The starting design, an antibody Fv with a heavy chain (HC) and a light chain (LC), sat against a largely helical patch of a cell wall hydrolase from a Nitrospirales bacterium. All structures and effects described here were computed, and none was confirmed by experiment. Numbering is sequential along each chain.

Target: MPLQMIHPKDSTHSDDTLAALTIYLEARGESFAGKLAVAAVIRNRMTHKYHSDGTVKGTVLRAKQFEPWMGRNPEEVKFDQTNRIMQESLLAWRLVQDGRKVVDGAVLFYNPQLVKTPRWAQVNRKVAKIGGHEFFNKHTI

Starting design: VH: EVQLVESGGGLVQPGGSLRLSCAASEFTISKYGMSWVRQAPGKGLEWVSVIHFFGFINYADSVKGRFTISRDNSKNTLYLQMNSLRAEDTGVYYCARSRHLPMDYWGQGTLVTVSS VL: DIQMTQSPSSLSASVGDRVTITCQASQDVVKFLNWYQQKPGKAPKLLIFDADKLHTGVPSRFSASGSGTDFTFTISSLQPEDIATYYCHQFATLLWTFGQGTRLEIK

Predicted complex (target, then binder):
Amino acid sequence: MPLQMIHPKDSTHSDDTLAALTIYLEARGESFAGKLAVAAVIRNRMTHKYHSDGTVKGTVLRAKQFEPWMGRNPEEVKFDQTNRIMQESLLAWRLVQDGRKVVDGAVLFYNPQLVKTPRWAQVNRKVAKIGGHEFFNKHTI
Amino acid sequence: EVQLVESGGGLVQPGGSLRLSCAASEFTISKYGMSWVRQAPGKGLEWVSVIHFFGFINYADSVKGRFTISRDNSKNTLYLQMNSLRAEDTGVYYCARSRHLPMDYWGQGTLVTVSS
Amino acid sequence: DIQMTQSPSSLSASVGDRVTITCQASQDVVKFLNWYQQKPGKAPKLLIFDADKLHTGVPSRFSASGSGTDFTFTISSLQPEDIATYYCHQFATLLWTFGQGTRLEIK
């Protein structure tokens, strides 16, 4: 389903909308379990202040951390709030916010079919594989 | 104690309609996911529908387009509107509550019989 | 849809026996799997959630394990009140499915 435009007048996107949109763009082809796992990474980063100031914006919009926002302004991304995949992403986020736990505290993920294996994936513990995504805890030094 | 009480079951002819109710007490249904699960006589459990805590709804393919899940938060009550009923819809209909997806509390069920 | 197949379909065992039931998913469900108990004439009751976690108030003789497609449910020492049908349930997709059930009887 096509995305609807987000107007600049709505630039005060709720944290829920921004988180759901990030999940949508990261995991649109994944099952609900995959979307839930990506949602959990966002929450885990906020909780542990890992590449995060503890806010949704300071987590998902942090430079070089989430590919959908590398060189893109969230206010310019069109999305359809009634889209089934967007609704799945919002559900995933709301469950994680309400305390749903998955992927053992993972703070990193990538899709090895789409992206060259990052160095951190070679040195950190993989805690899950869900669909096309692999999930990792940070290496404790 | 958490209680879920289903009602509205009965005998109906094929093509007919019924509306099931599930009255909840000791918790606020709008803070939880609420589901319908059915069980044909002598058979296993079949999930029918869920309405999630913020209003997102899913249906099993077998009932999509014929059944409508809804809730009335002011009455703390879950509903299932069943239209175009078929013999294979016969069974006991349970409502269930979920927190974070597992269904942790179930009602005792209401029997729906679809026969000519 | 993800199909859930339980084995065995039924079994009889004596009080004190160790009982094992398995559940196999047609696709990877990770750990998004629950186990329910339904005693004769009663509503189902949640026993195990997320593949291996005991629900509040469930006796410690119940346990479960597994990930991916193969899951195991165990009663370590069967009690008379454990007469029931046991169901696995996946929620890794938005279209939830149950196994066909395993009916457990006491000899």

In CDR-H2, HC H52, F53, F54 and F56 covered a target helix at Q87, L90, L91 and R94. In CDR-H3, HC R99 and H100 engaged target D98, and HC L101 met target L95. LC D50 and F91 flanked target R100, while LC V30, F32, A92 and L94 lay against a mostly nonpolar surface including target F32, A33, L36, V102 and I130.

The HC P102Y variant was predicted to keep its affinity. Proline and tyrosine both only grazed target R100, so the larger ring added no useful contact. The starting design remained the baseline.

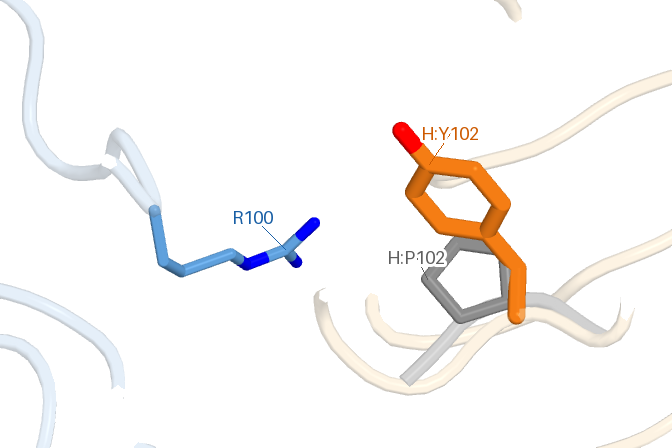
HC P102Y near target R100, with the old side chain in gray, the new one in orange and the target in blue. Throughout, dashed lines are the polar contacts of just the one model drawn; some don't hold up in repeat predictions, and the text doesn't count them.

The HC H100Q variant was expected to gain affinity for the target. Glutamine retained the histidine's hydrogen bonds to target D98 and R100 and added one to the R100 backbone, plausibly because its flexible amide suited this polar loop. HC F56 also reached target E88, and LC L94 reached target L91. This variant became the baseline.

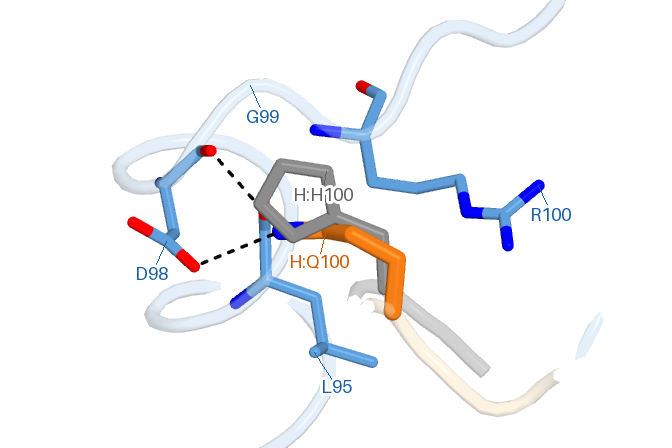
HC H100Q with target L95, D98, G99 and R100.

The computed effect of HC F56T + LC A92L was strongly unfavorable for binding. Threonine traded the ring's contacts with target Q87, E88 and L91 for a hydrogen bond to Q87. Leucine touched target A33 but lacked the alanine's backbone hydrogen bonds to target F32 and A33. Either loss could have contributed, and the pair was discarded.

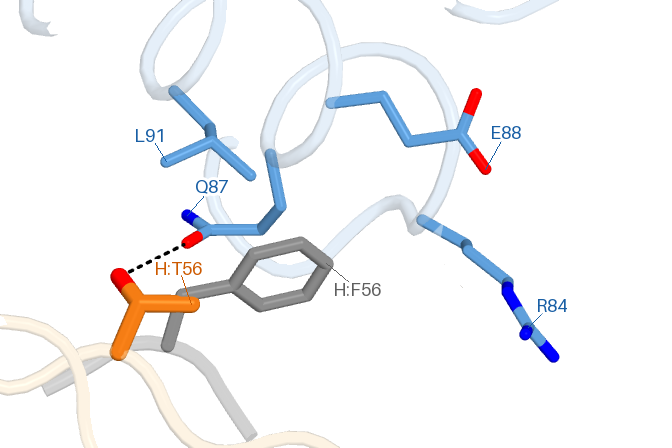
HC F56T with target R84, Q87, E88 and L91.

Following HC F54Q + LC F32V, the modelled complex was far less stable. HC F54 had covered target L90, L91 and R94, and LC F32 had covered target A33, L36 and V102. The variant could not be placed reliably, so its new contacts were unknown. Removing two aromatic rings from greasy surfaces was a plausible cause, and both were retained.

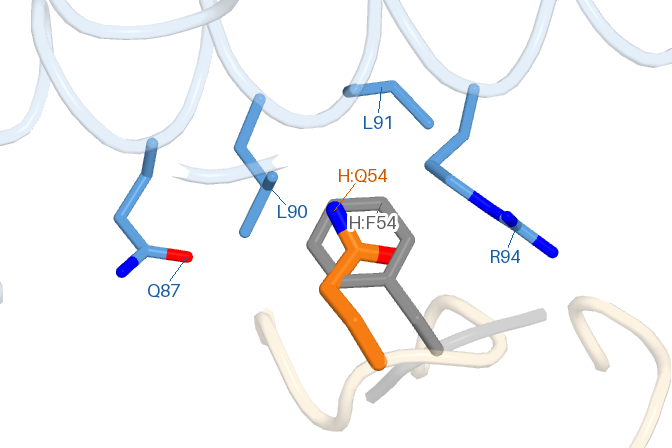
HC F54Q with target Q87, L90, L91 and R94.

Given LC F91M, the model expected greatly diminished binding. The phenylalanine in CDR-L3 had rested against target R100, whereas methionine found no lasting partner. Despite some gains elsewhere, HC Q100 lost its backbone hydrogen bond to R100 and CDR-H2 lost contacts with target E88 and L90. A flat ring probably supported the arginine better than a flexible chain, and the baseline stood.

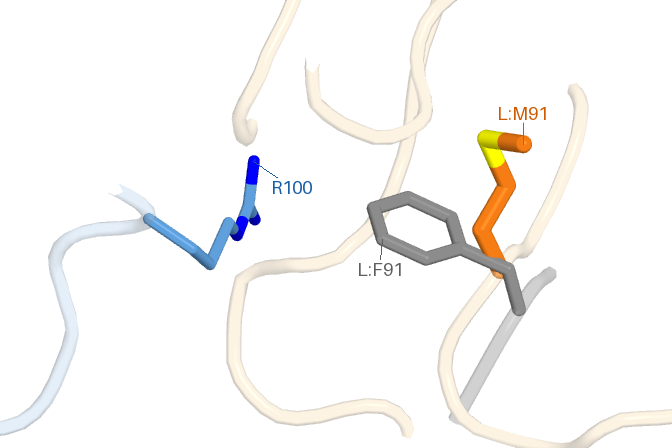
LC F91M with target R100.

The prediction was that LC A92P weakened binding. Alanine had made backbone hydrogen bonds with target F32 and A33, which proline merely brushed. Proline has no amide hydrogen and restricts the backbone, either of which could have disrupted this pairing. It was not adopted.

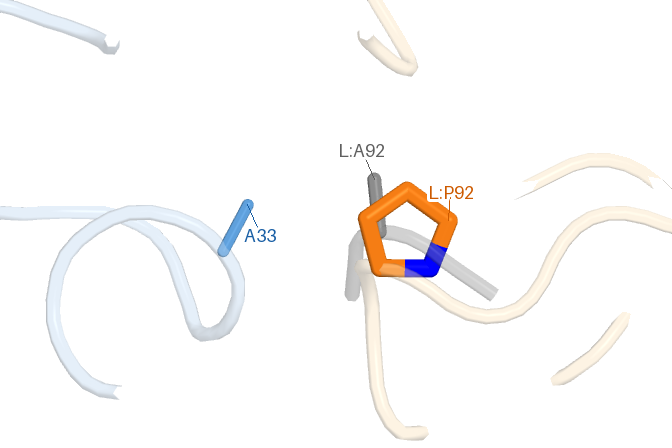
LC A92P with target A33.

The LC F32Y + LC D50N variant was predicted to lose much of its affinity. Tyrosine added a hydroxyl to a ring that had faced nonpolar target A33, L36 and V102, while asparagine removed the charge that had formed a salt bridge with target R100. No dependable binding geometry emerged, and the two effects could not be separated. Neither replacement was kept.

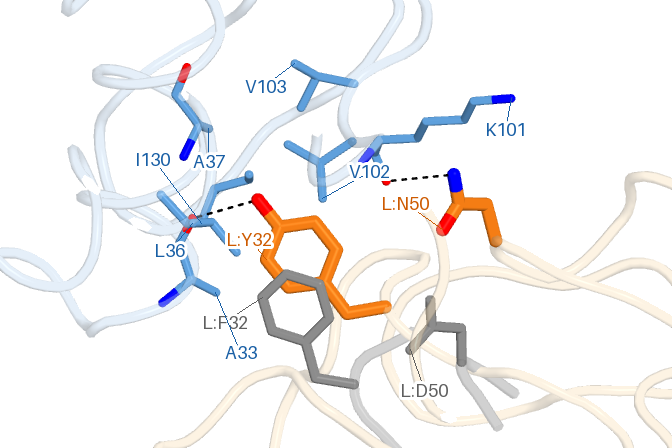
LC F32Y + LC D50N with target A33, L36, A37, K101, V102, V103 and I130.

The HC F56L variant was expected to lose affinity for the target. Leucine held target Q87 but no longer reached E88 or L91, and LC L94 lost its contacts with target F32 and L91. Hydrophobicity alone was apparently insufficient without the ring's reach, and phenylalanine stayed.

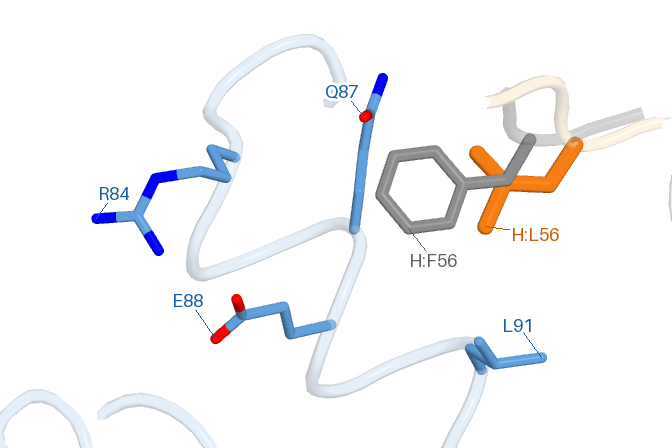
HC F56L with target R84, Q87, E88 and L91.

The computed effect of LC A92F was favorable for binding. Phenylalanine preserved the backbone hydrogen bond to target A33, though not that to target F32, and laid its ring against target S31 and A33. LC F32 also gained target I130, and HC F56 gained target R84. The added buried surface probably explained the improvement, and this variant became the baseline.

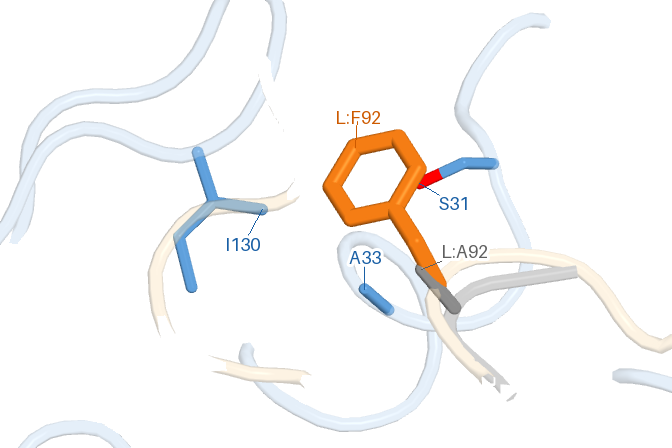
LC A92F with target S31, A33 and I130.

Following HC Q100Y, the modelled complex was about equally stable. Tyrosine gave up hydrogen bonds to the target D98 side chain and R100 backbone, but kept two other bonds to this loop and added contact with target G99. Packing may have offset the polar losses. Glutamine remained in the baseline.

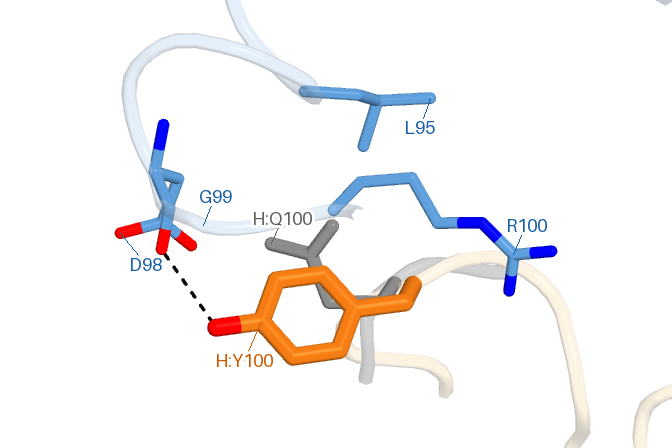
HC Q100Y with target L95, D98, G99 and R100.

Given HC G33A + HC P102Y, the model expected improved binding. Neither glycine nor alanine at position 33 in CDR-H1 engaged the target consistently, and tyrosine lost the proline's marginal contact with target R100. HC Q100 lost a hydrogen bond to the R100 backbone, and LC F32 lost target L36, so the contacts did not explain the gain. Alanine may have stiffened its loop, but it was never tested alone, and HC P102Y had been neutral only on an earlier baseline. Both replacements were carried forward.

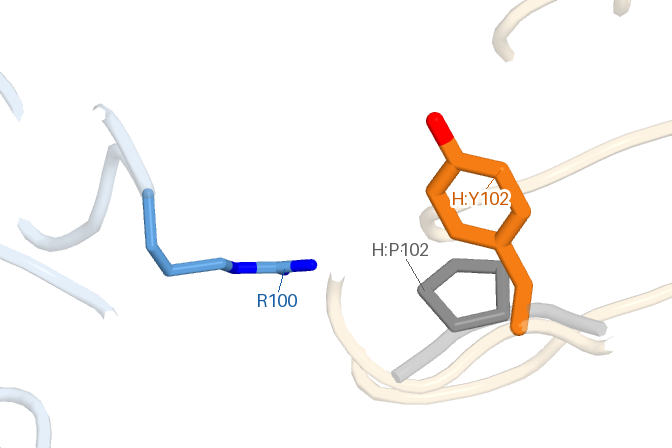
HC P102Y with target R100.

The prediction was that LC D50W sharply weakened binding. It exchanged the CDR-L2 salt bridge to target R100 for a bulky, uncharged ring, and the variant had no trustworthy placement on the target. Lost charge pairing, crowding or both could have been responsible. Aspartate was retained.

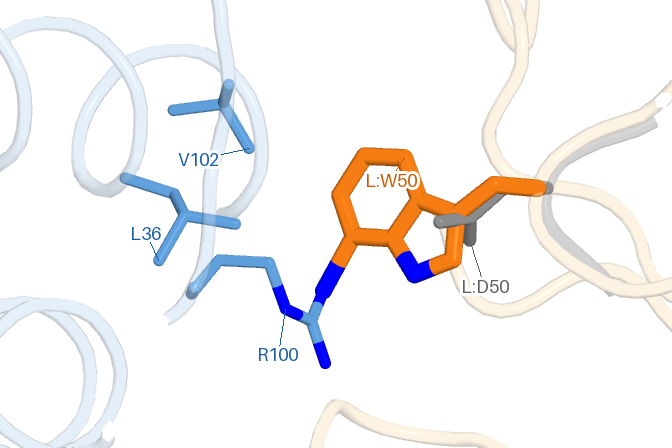
LC D50W with target L36, R100 and V102.

The HC L101F + LC F92M variant was predicted to lose affinity by a wide margin. The new HC ring kept the leucine's contacts with target F32 and L95 and added L91. Methionine held target A33, including the backbone hydrogen bond, but lost target S31 and I130. Reduced LC coverage or crowding in CDR-H3 might have accounted for the decline, and the pair was set aside.

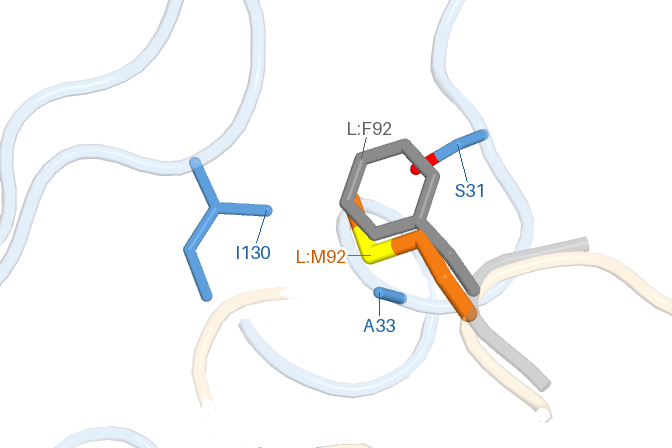
LC F92M with target S31, A33 and I130.

The HC F54L + LC F32I variant was expected to lose much of its affinity for the target. The original rings had covered target L90 and L91 and target A33, V102 and I130, respectively, and without them the model could not settle on a binding arrangement. Both replacements were hydrophobic, suggesting that ring size or shape mattered at one or both sites. The baseline was unchanged.

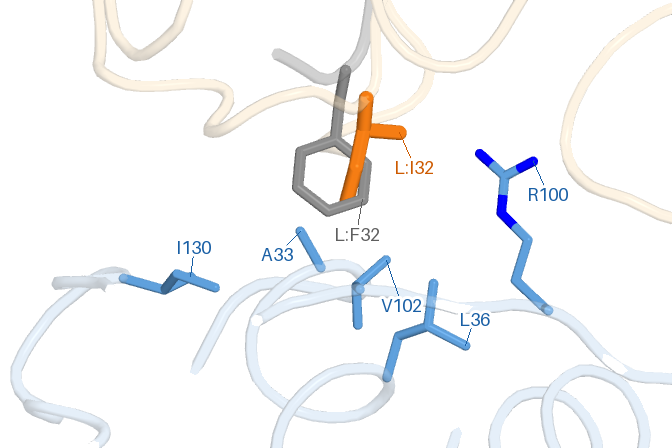
LC F32I with target A33, L36, R100, V102 and I130.

The computed effect of LC V30I + LC F92P was highly unfavorable for binding. Isoleucine touched target I130 as valine had. Proline lost the ring's contacts and the backbone hydrogen bond to target A33, and new polar contacts from CDR-H3 did not compensate. The earlier proline result made position 92 the likelier cause, although it was not isolated here. Neither replacement was adopted.

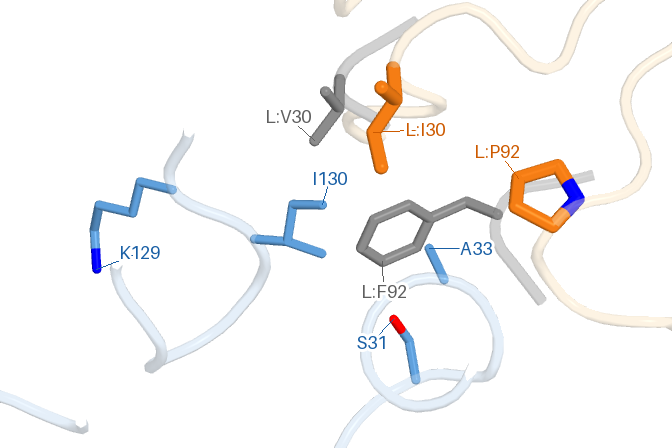
LC V30I + LC F92P with target S31, A33, K129 and I130.

Following HC Q100Y + LC L94F, the modelled complex was much less stable. Tyrosine again lost the hydrogen bond to the target D98 side chain while covering target D98, G99 and R100. Phenylalanine met target F32, E88 and L91, as leucine had, but HC F56 lost E88. Since HC Q100Y had been neutral on an earlier baseline, crowding by LC F94 was a plausible but unproven cause. The pair was discarded.

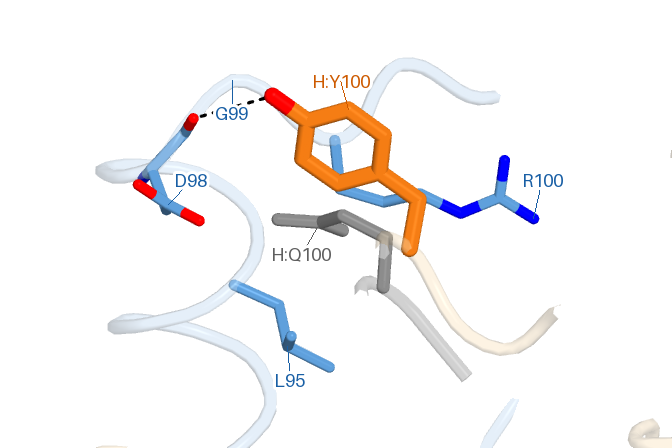
HC Q100Y with target L95, D98, G99 and R100.

The best design overall carried HC G33A + HC H100Q + HC P102Y + LC A92F. It had a confidently modelled interface and was predicted to bind far better than the starting design.

Final design: VH: EVQLVESGGGLVQPGGSLRLSCAASEFTISKYAMSWVRQAPGKGLEWVSVIHFFGFINYADSVKGRFTISRDNSKNTLYLQMNSLRAEDTGVYYCARSRQLYMDYWGQGTLVTVSS VL: DIQMTQSPSSLSASVGDRVTITCQASQDVVKFLNWYQQKPGKAPKLLIFDADKLHTGVPSRFSASGSGTDFTFTISSLQPEDIATYYCHQFFTLLWTFGQGTRLEIK

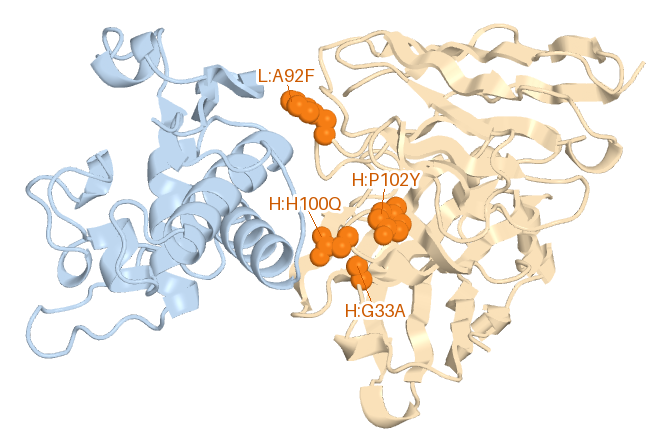
The final complex, with the target in pale blue, the binder in pale orange and the side chains differing from the start as orange spheres.

For this target, the predictions favored aromatic coverage of the helical surfaces together with specific partners for the D98–R100 loop. Target R100 was best served by an acid at LC 50 and a phenylalanine at LC 91, and the loop suited glutamine at HC 100, with tyrosine tolerated as a single replacement. Phenylalanine was preferred at HC 56, over target Q87, E88 and L91, and at LC 92, where it covered target S31 and A33 while keeping a backbone hydrogen bond. Evidence from paired replacements also supported keeping the rings at HC 54 and LC 32, the leucines at HC 101 and LC 94, and HC A33 with HC Y102. The predictions argued against proline at LC 92, tryptophan in place of the acid at LC 50, and exchanging the interface phenylalanines for smaller or more flexible side chains, even hydrophobic ones.